# Shaping a helical minibinder against barstar

The target is a Micromonospora protein identified as barstar, the barnase inhibitor, and the sequence used here may be just one domain of it. The binding site spans several strands and their neighbouring loops. It is rich in acidic side chains, with a few basic and hydrophobic ones among them.

Target sequence: MSASWVIDLDGDVDRATLGRLRAVLGLSEVGRLGDDWDELFGEVKRTIAGVSTNVGLWRDVDSRGWRLDIDLLAEPDDSDVQDLLAAVRAQVEAAGVQVASIASRR

Starting binder sequence: NELTPEERRILFKIYVPIKDQLSLKLQQLVQAYYAAKAKAPTSKAADEEAKRLKAEIFVVFALFKAAQDKARELL

Computed backbone of the complex, before any changes:
């Protein structure tokens, strides 16, 4: 199972939605929507579904598309990774954001 | 020529704390930048500070991304 995952988010993220994403995922307050040069909008190290992870919320400078970068901080157990991704998807959906895709970075 | 699994684990444990320290520094710099930017319309000193902080943010962010990329390659 890959140690790095990308969750592409569907649609734009306005200020209220950014606040909800940060709250449900526990992300730091980094980056502002009004600054075109900002790419990173939050980061956290936390245990999700028993897996030590780093979660980052990113906006691509060119496409303006939004994604979560999920980095495992230890070798994954296959069943734990699926539980991790399901938990993150559920949190993203709880913030009112649809997931467009989930793919390993490998 | 390639790293052994043990060498990869050692380097991973080096780069993750470096990335974490850079992330914390980035948050501190961004906070200071926005504080200076808020004062910039009425203070030339704050305006100059904001410009200096923005330049430092780009440097630290580049280092952060590099450390993150290295950690991803190693695990």
């Amino acid at each position: 199972m890959s140690a790095s995952w990308v969750i592409d988010l569907d649609g734009d993220v306005d200020r209220a939605t950014l606040g909800r994403l940060r709250a449900v995922l526990g992300l730091s307050e980094v980056g502002r929507l009004g600054d075109d040069w900002d790419e990173l909008f939050g980061e956290v190290k936390r245990t999700i579904a028993g897996v030590s992870t780093n979660v980052g919320l990113w906006r691509d400078v060119d496409s303006r598309g939004w994604r979560l970068d999920i980095d495992l901080l230890a070798e994954p157990d296959d069943s734990d990774v699926q539980d991790l991704l399901a938990a993150v998807r559920a949190q993203v959906e709880a913030a009112g954001v649809q997931v467009a895709s989930i793919a390993s970075r490998r | 020529n390639e790293l052994t699994p043990e060498e990869r684990r050692i380097l991973f444990k080096i780069y993750v704390p470096i990335k974490d320290q850079l992330s914390l520094k980035l948050q501190q710099l961004v906070q200071a930048y926005y504080a200076a930017k808020a004062k910039a319309p009425t203070s030339k000193a704050a305006d100059e500070e904001a410009k200096r902080l923005k330049a430092e943010i780009f440097v630290v962010f580049a280092l952060f991304k590099a450390a993150q990329d290295k950690a991803r390659e190693l695990l």

The binder has 75 residues and meets the target with two helices. All structures and binding outcomes here are computed, not measured. Each design mutates the best binder so far, called the running best, and is compared with it.

## The hydrophobic centre and its borders

The first design puts histidine in place of Phe64 and asparagine in place of Leu75. It is predicted to be a far worse binder than the start. Phe64, on helix 2, rests against target Leu40, Glu43 and Trp58, while the terminal Leu75 touches target Ala3. The variant cannot be placed reliably, so lost hydrophobic packing is only a plausible explanation. Both mutations are dropped.

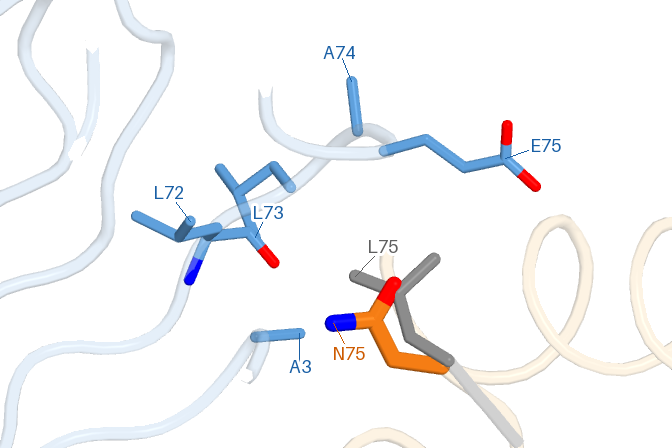
Asparagine in place of Leu75, overlaid on the earlier pose near target Ala3 and Leu72, with the old side chain gray, the new one orange and target residues blue. These views use one predicted model apiece and draw its polar contacts as dashes; a bond that most other predictions lack is treated as absent in the text.

Tyrosine in place of the binder's Val30 is favorable for predicted binding. The valine, on helix 1, only grazes target Gly31. Tyrosine lies against target Val30, Gly31 and Asp38 and hydrogen bonds to that aspartate, so its longer reach and hydroxyl probably make better use of this loop surface. This design becomes the running best.

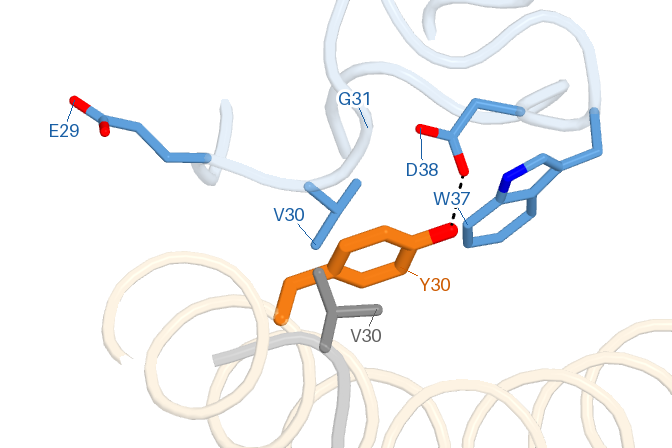
Tyrosine in place of binder Val30, with target Val30, Gly31 and Asp38.

With tyrosine in place of Phe64 and arginine in place of Gln68, computed affinity turns out about unchanged. Tyr64 keeps the ring's packing and adds a hydrogen bond to target Glu43. Arg68 leans on target Trp58, which the glutamine hardly reaches. The added contacts bring no evident gain, and the pair is not kept.

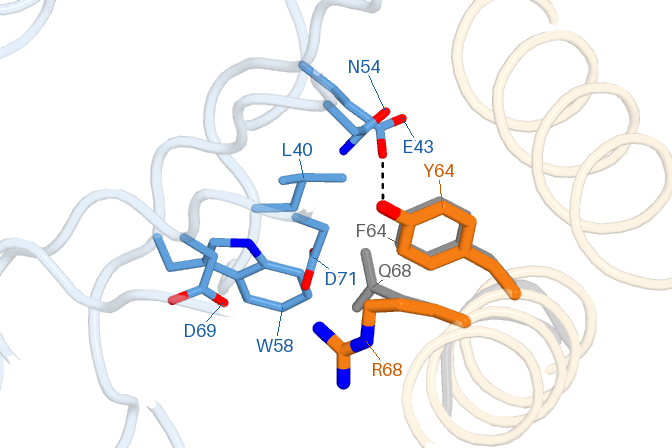
Tyrosine in place of Phe64 and arginine in place of Gln68, with target Leu40, Glu43 and Trp58.

With arginine in place of Phe58 and tyrosine in place of Phe64, predicted affinity rises far above the running best. Tyr64 again hydrogen bonds to target Glu43. Arg58 gives up the phenylalanine's packing on target Trp37 and finds no lasting partner. Binder Lys54 also leaves that tryptophan and forms salt bridges with target Asp35 and Asp38. This shift toward the acidic loop may help, but neither mutation can be credited alone. Both are carried forward.

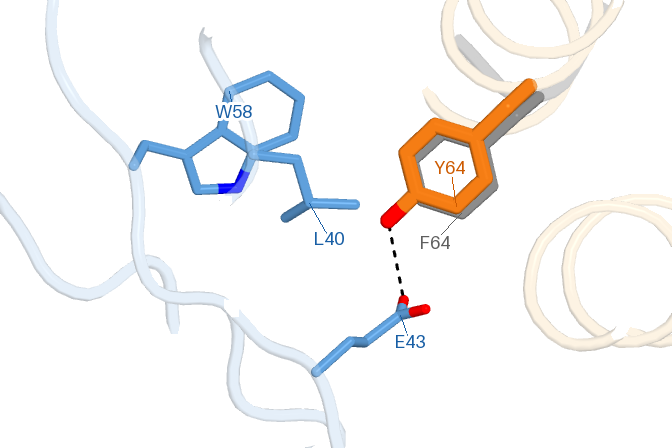
Tyrosine in place of Phe64, with target Leu40, Glu43 and Trp58.

Next come lysine in place of Arg58 and leucine in place of Phe61, and modelled binding is weaker than that of the running best. Lys58 touches target Trp37. Leu61 still meets target Glu39 and Trp58 but no longer target Leu40, and binder Tyr30 loses its hydrogen bond. Leucine may fill the centre less well than a ring, although the two mutations are not separated. Neither is retained.

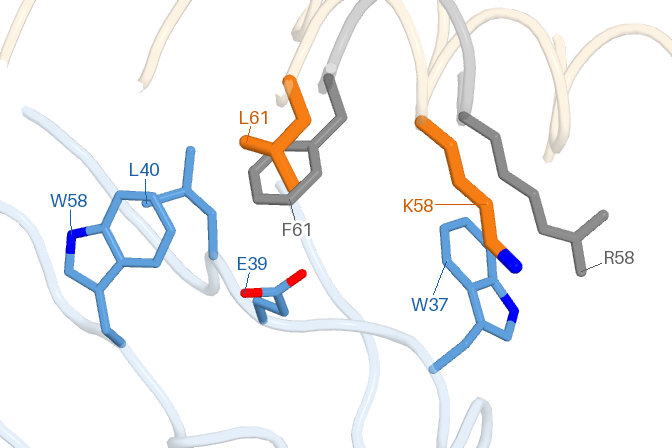
Lysine in place of Arg58 and leucine in place of Phe61, with target Trp37, Glu39, Leu40 and Trp58.

## The polar rim

The predicted effect of arginine in place of Gln27 is about neutral. Either side chain reaches from helix 1 to target Ser28, and the added charge makes no salt bridge with nearby target Glu29. Gln27 stays.

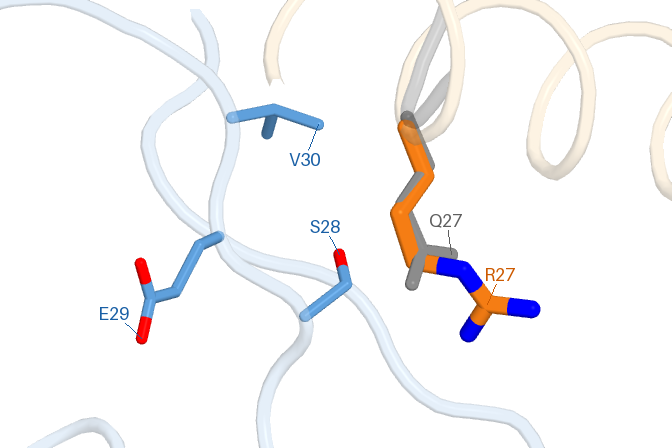
Arginine in place of Gln27, with target Ser28, Glu29 and Val30.

The design with glutamate in place of Arg72 and arginine in place of Glu73 is expected to be a far worse binder than the running best. Near the end of helix 2, Arg72 forms salt bridges with target Asp69 and Asp71, despite lying against the like charge of target Arg105. Binder Glu73 has no regular partner. The variant has no dependable bound arrangement, plausibly because the aspartates repel Glu72, and it is discarded.

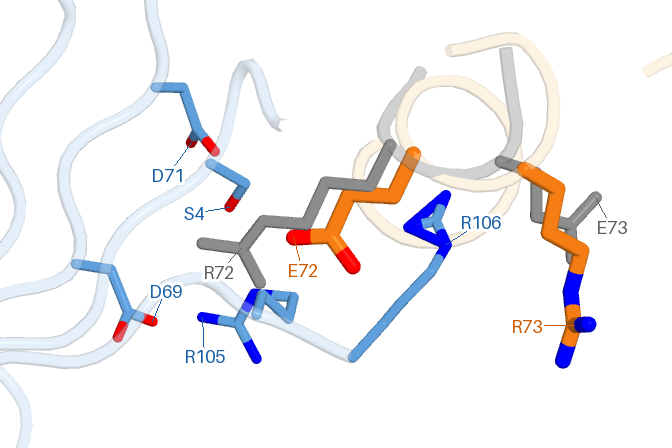
Glutamate in place of Arg72 and arginine in place of Glu73, overlaid on the earlier pose near target Asp69, Asp71 and Arg105.

Serine in place of Gln27 has essentially no effect on computed binding. The shorter side chain only brushes target Ser28, Glu29 and Val30, which suggests that the glutamine's packing contributes little. The running best is unchanged.

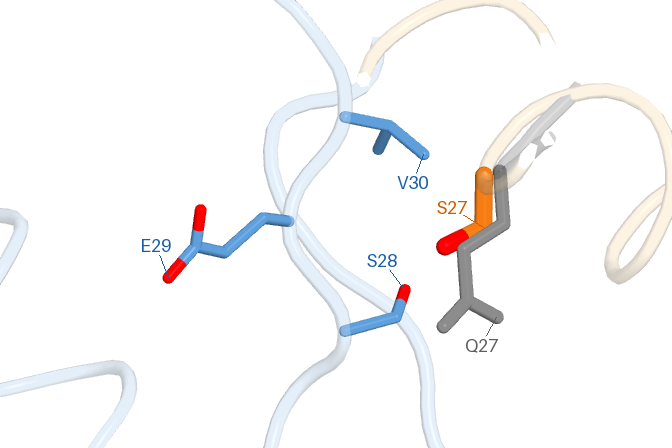
Serine in place of Gln27, with target Ser28, Glu29 and Val30.

With isoleucine in place of Phe12 and glutamate in place of Lys37, predicted affinity turns out far lower. Position 12 loses a faint contact with target Leu73. Farther along helix 1, Glu37 turns a meeting of like charges with target Arg32 into a salt bridge, which looks attractive. However, binder Tyr33 stops packing against that arginine, and Tyr30 leaves target Gly31. These contacts do not clearly explain so large a loss. Both mutations are dropped.

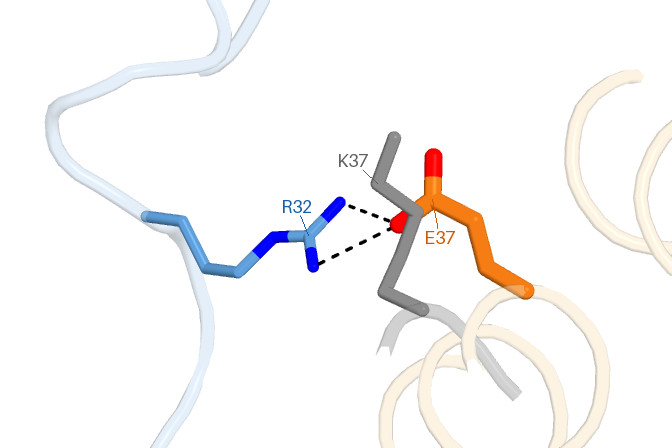
Glutamate in place of Lys37, with target Arg32.

With tyrosine in place of Asp20 and glutamine in place of Lys37, modelled affinity sinks far below the running best. Tyr20 lies against target Lys45 but cannot reproduce the aspartate's salt bridge, while Gln37 hydrogen bonds to target Arg32. Binder Lys19 and Ser23 lose their hydrogen bonds to target Asn54 and Glu43, respectively. Disturbing this polar network may outweigh the contacts gained elsewhere, and the pair is set aside.

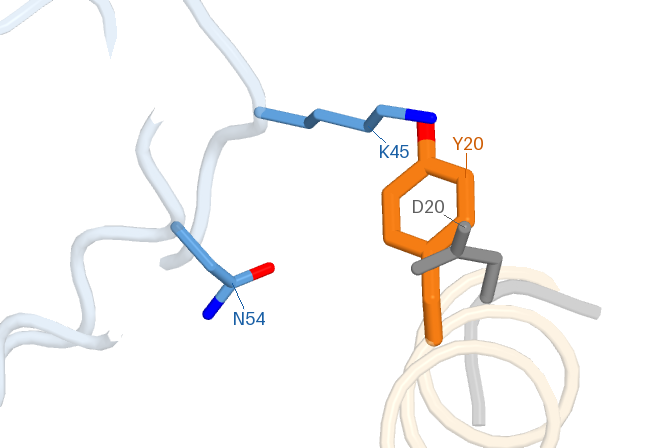
Tyrosine in place of Asp20, with target Lys45 and Asn54.

Glutamate in place of Arg72 is now assessed alone, and predicted binding is far weaker than that of the running best. Again no trustworthy complex emerges. This mutation therefore suffices for the loss without any change at position 73, probably because it sets a negative charge against target Asp69 and Asp71. Arg72 stays.

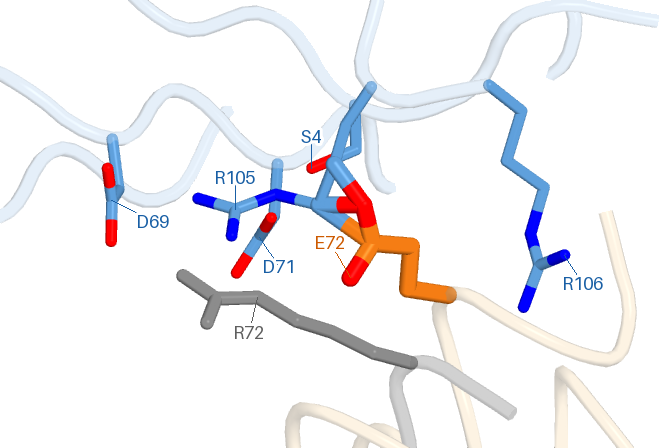
Glutamate in place of Arg72, overlaid on the earlier pose near target Asp69, Asp71 and Arg105.

The computed effect of arginine in place of Lys65 together with tryptophan in place of Arg72 is roughly neutral. Arg65 preserves the salt bridge to target Glu39 and adds contact with target Trp58. Trp72 trades salt bridges for packing against target Trp58 and Asp69 and a hydrogen bond to target Asp71. A positive charge at position 72 thus seems replaceable, at least alongside Arg65. The pair is not adopted.

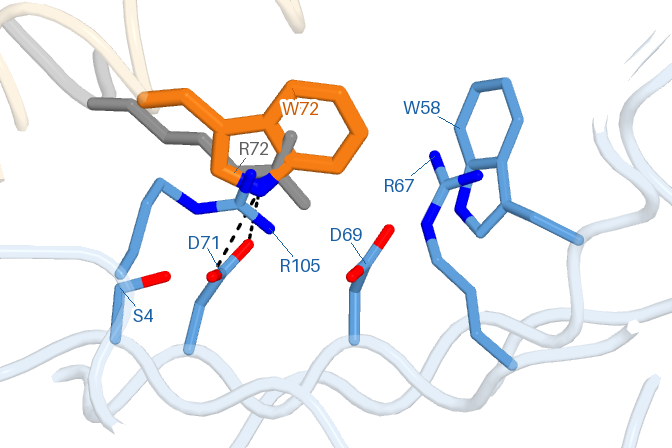
Tryptophan in place of Arg72, with target Trp58, Asp69, Asp71 and Arg105.

## The target's loops and the binder's tail

Threonine in place of Tyr30 gives what is predicted to be a far worse binder than the running best. Threonine only skims target Glu29, Val30 and Gly31, and target Asp38 loses both its hydrogen bond from the tyrosine and its salt bridge with binder Lys54. Like the original valine, threonine appears too short, even though it has a hydroxyl. Tyr30 stays.

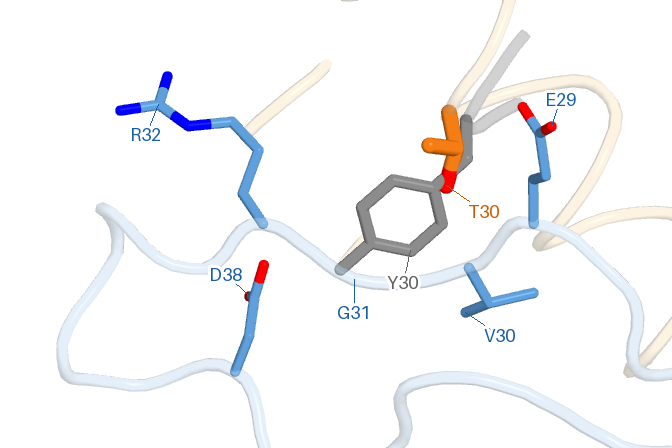
Threonine in place of Tyr30, with target Val30, Gly31 and Asp38.

Histidine in place of Lys65, with valine in place of Leu75, is strongly unfavorable for modelled binding. Histidine, usually uncharged, touches target Trp58 but lacks the salt bridge to target Glu39. Valine meets target Ala3 as leucine does. Binder Tyr30 also loses its hydrogen bond, so missing polar contacts are a likely cause, though neither mutation is isolated. Both are dropped.

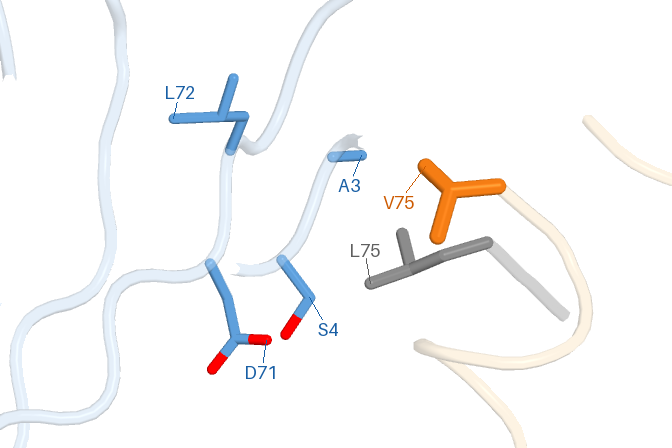
Valine in place of Leu75, with target Ala3, Ser4, Asp71 and Leu72.

With glutamate in place of Val16 and tyrosine in place of Lys19, computed affinity turns out much lower. On helix 1, Glu16 gains a salt bridge with target Lys45, which valine scarcely touches. Tyr19 hydrogen bonds to target Glu43 and Asn54 but forfeits the lysine's salt bridge, and binder Lys54 parts from target Asp35. The new charge pair may not repay those lost. The running best stands.

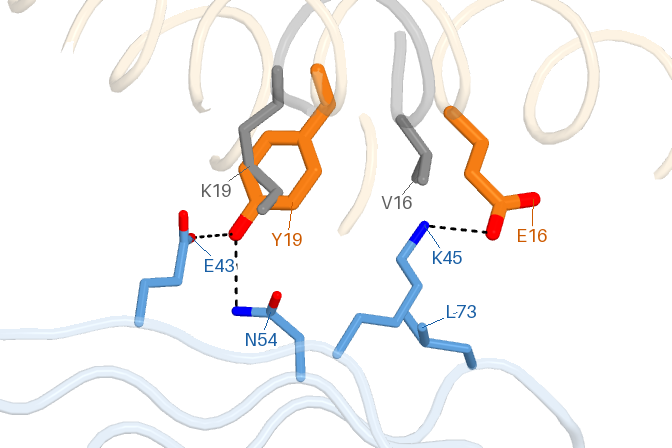
Glutamate in place of Val16 and tyrosine in place of Lys19, with target Glu43, Lys45 and Asn54.

With leucine in place of Val16 and asparagine in place of Leu75, affinity is expected to rise above the running best. The longer Leu16 makes a hydrophobic contact with target Leu73. Asn75 exchanges packing against target Ala3 for a hydrogen bond to the backbone of target Leu72. Either could contribute, and both are carried forward. Asn75 also appears in the first design, which hints that His64 is the liability there, although the surrounding sequences differ.

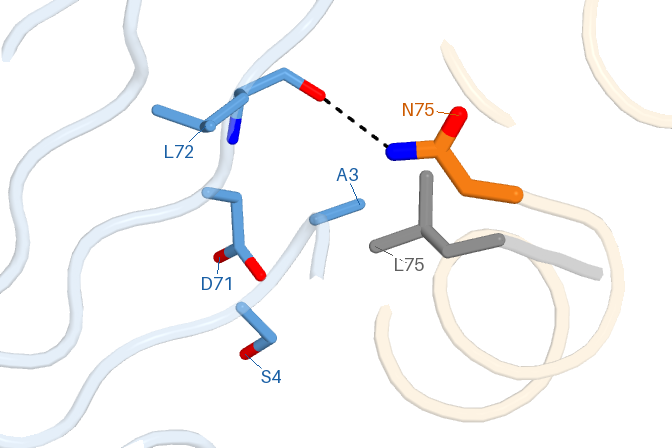
Asparagine in place of Leu75, with target Ala3 and Leu72.

## Around target Glu43 and along helix 1

The next design has histidine in place of Lys19 and arginine in place of Gln27, and its predicted binding is on par with the running best. His19 hydrogen bonds to target Lys45 instead of engaging target Glu43 and Asn54. Arg27 keeps contact with target Ser28 but not target Val30. The Lys19 salt bridge therefore seems dispensable here, so its loss alone may not explain the earlier Tyr19 result. Neither mutation is adopted.

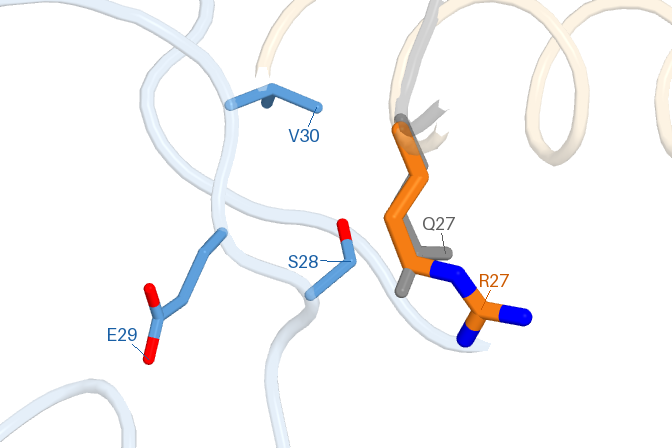
Arginine in place of Gln27, with target Ser28, Glu29 and Val30.

The modelled effect of phenylalanine in place of Leu26 and lysine in place of Tyr64 is severely detrimental. Leu26 sits lightly against target Val30 and Leu40, whereas Phe26 meets target Trp37. Lys64 abandons the tyrosine's contacts with target Leu40, Glu43 and Trp58 and only grazes target Val61. The binder appears to shift, perhaps through loss of the central ring, added bulk at position 26, or both. The pair is discarded.

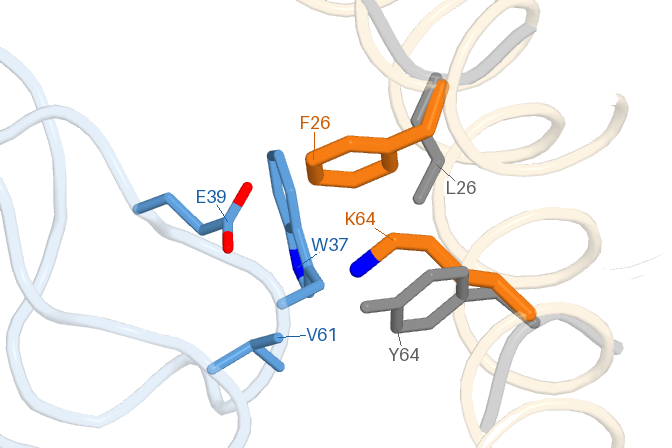
Phenylalanine in place of Leu26 and lysine in place of Tyr64, with the old binder overlaid on the new pose near target Trp37, Glu39 and Val61.

Arginine in place of Tyr34 and asparagine in place of Tyr64 give a binder predicted to be far worse than the running best. Tyr34 lies along target Glu29 and Gly31 and hydrogen bonds to the glycine's backbone, while Tyr64 covers the hydrophobic centre. The variant's placement is too uncertain to assign contacts, but removing both rings plausibly takes an anchor from each helix. Neither mutation is kept.

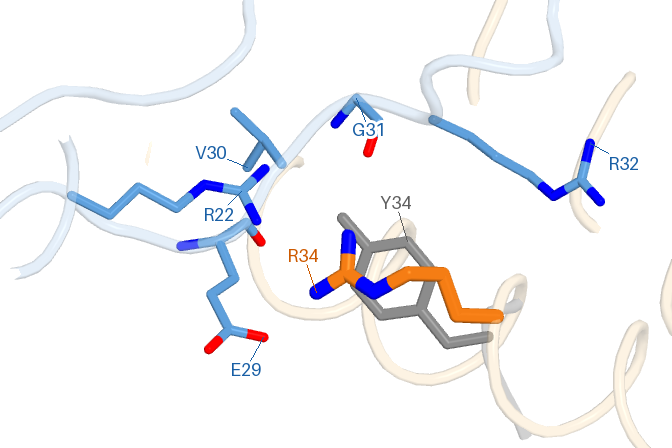
Arginine in place of Tyr34, overlaid on the earlier pose near target Glu29, Gly31 and Arg32.

## The whole interface

The best design overall carries Leu16, Tyr30, Arg58, Tyr64 and Asn75. It is predicted to bind far better than the start, and its interface is modelled with confidence.

Final binder sequence: NELTPEERRILFKIYLPIKDQLSLKLQQLYQAYYAAKAKAPTSKAADEEAKRLKAEIRVVFALYKAAQDKARELN

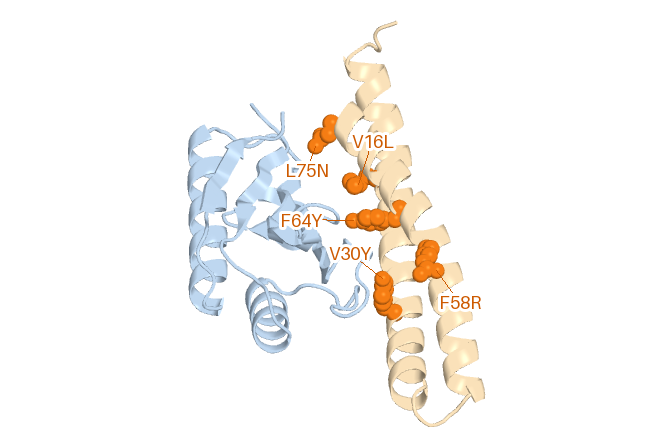
The final complex, with the target pale blue, the binder pale orange and the side chains that differ from the start as orange spheres.

The predictions favor an aromatic centre, with binder Phe61 and Tyr64 over target Leu40 and Trp58 and the tyrosine hydrogen bonding to target Glu43. Along the loop around target Gly31, they favor tyrosines at binder positions 30, 33 and 34, which combine packing with hydrogen bonds. Tyr30 has the clearest support, because single mutations isolate it.

Around these rings, the favored design matches charges. Binder Lys19, Lys54, Lys65 and Arg72 face target carboxylates, and binder Asp20 faces target Lys45. A hydrophobic Leu16 and a polar Asn75 are favored as a pair, as are Arg58 and Tyr64, while position 27 tolerates both short and long polar side chains.

The predictions argue most directly against an acidic residue at binder position 72 and a short one at 30. On the less certain evidence of paired mutations, they also disfavor replacing the six-membered rings at 34, 61 and 64 with non-aromatic side chains, or removing the charges at 20, 37 and 65. A new salt bridge at the rim is no assurance of better predicted binding when established contacts are lost with it.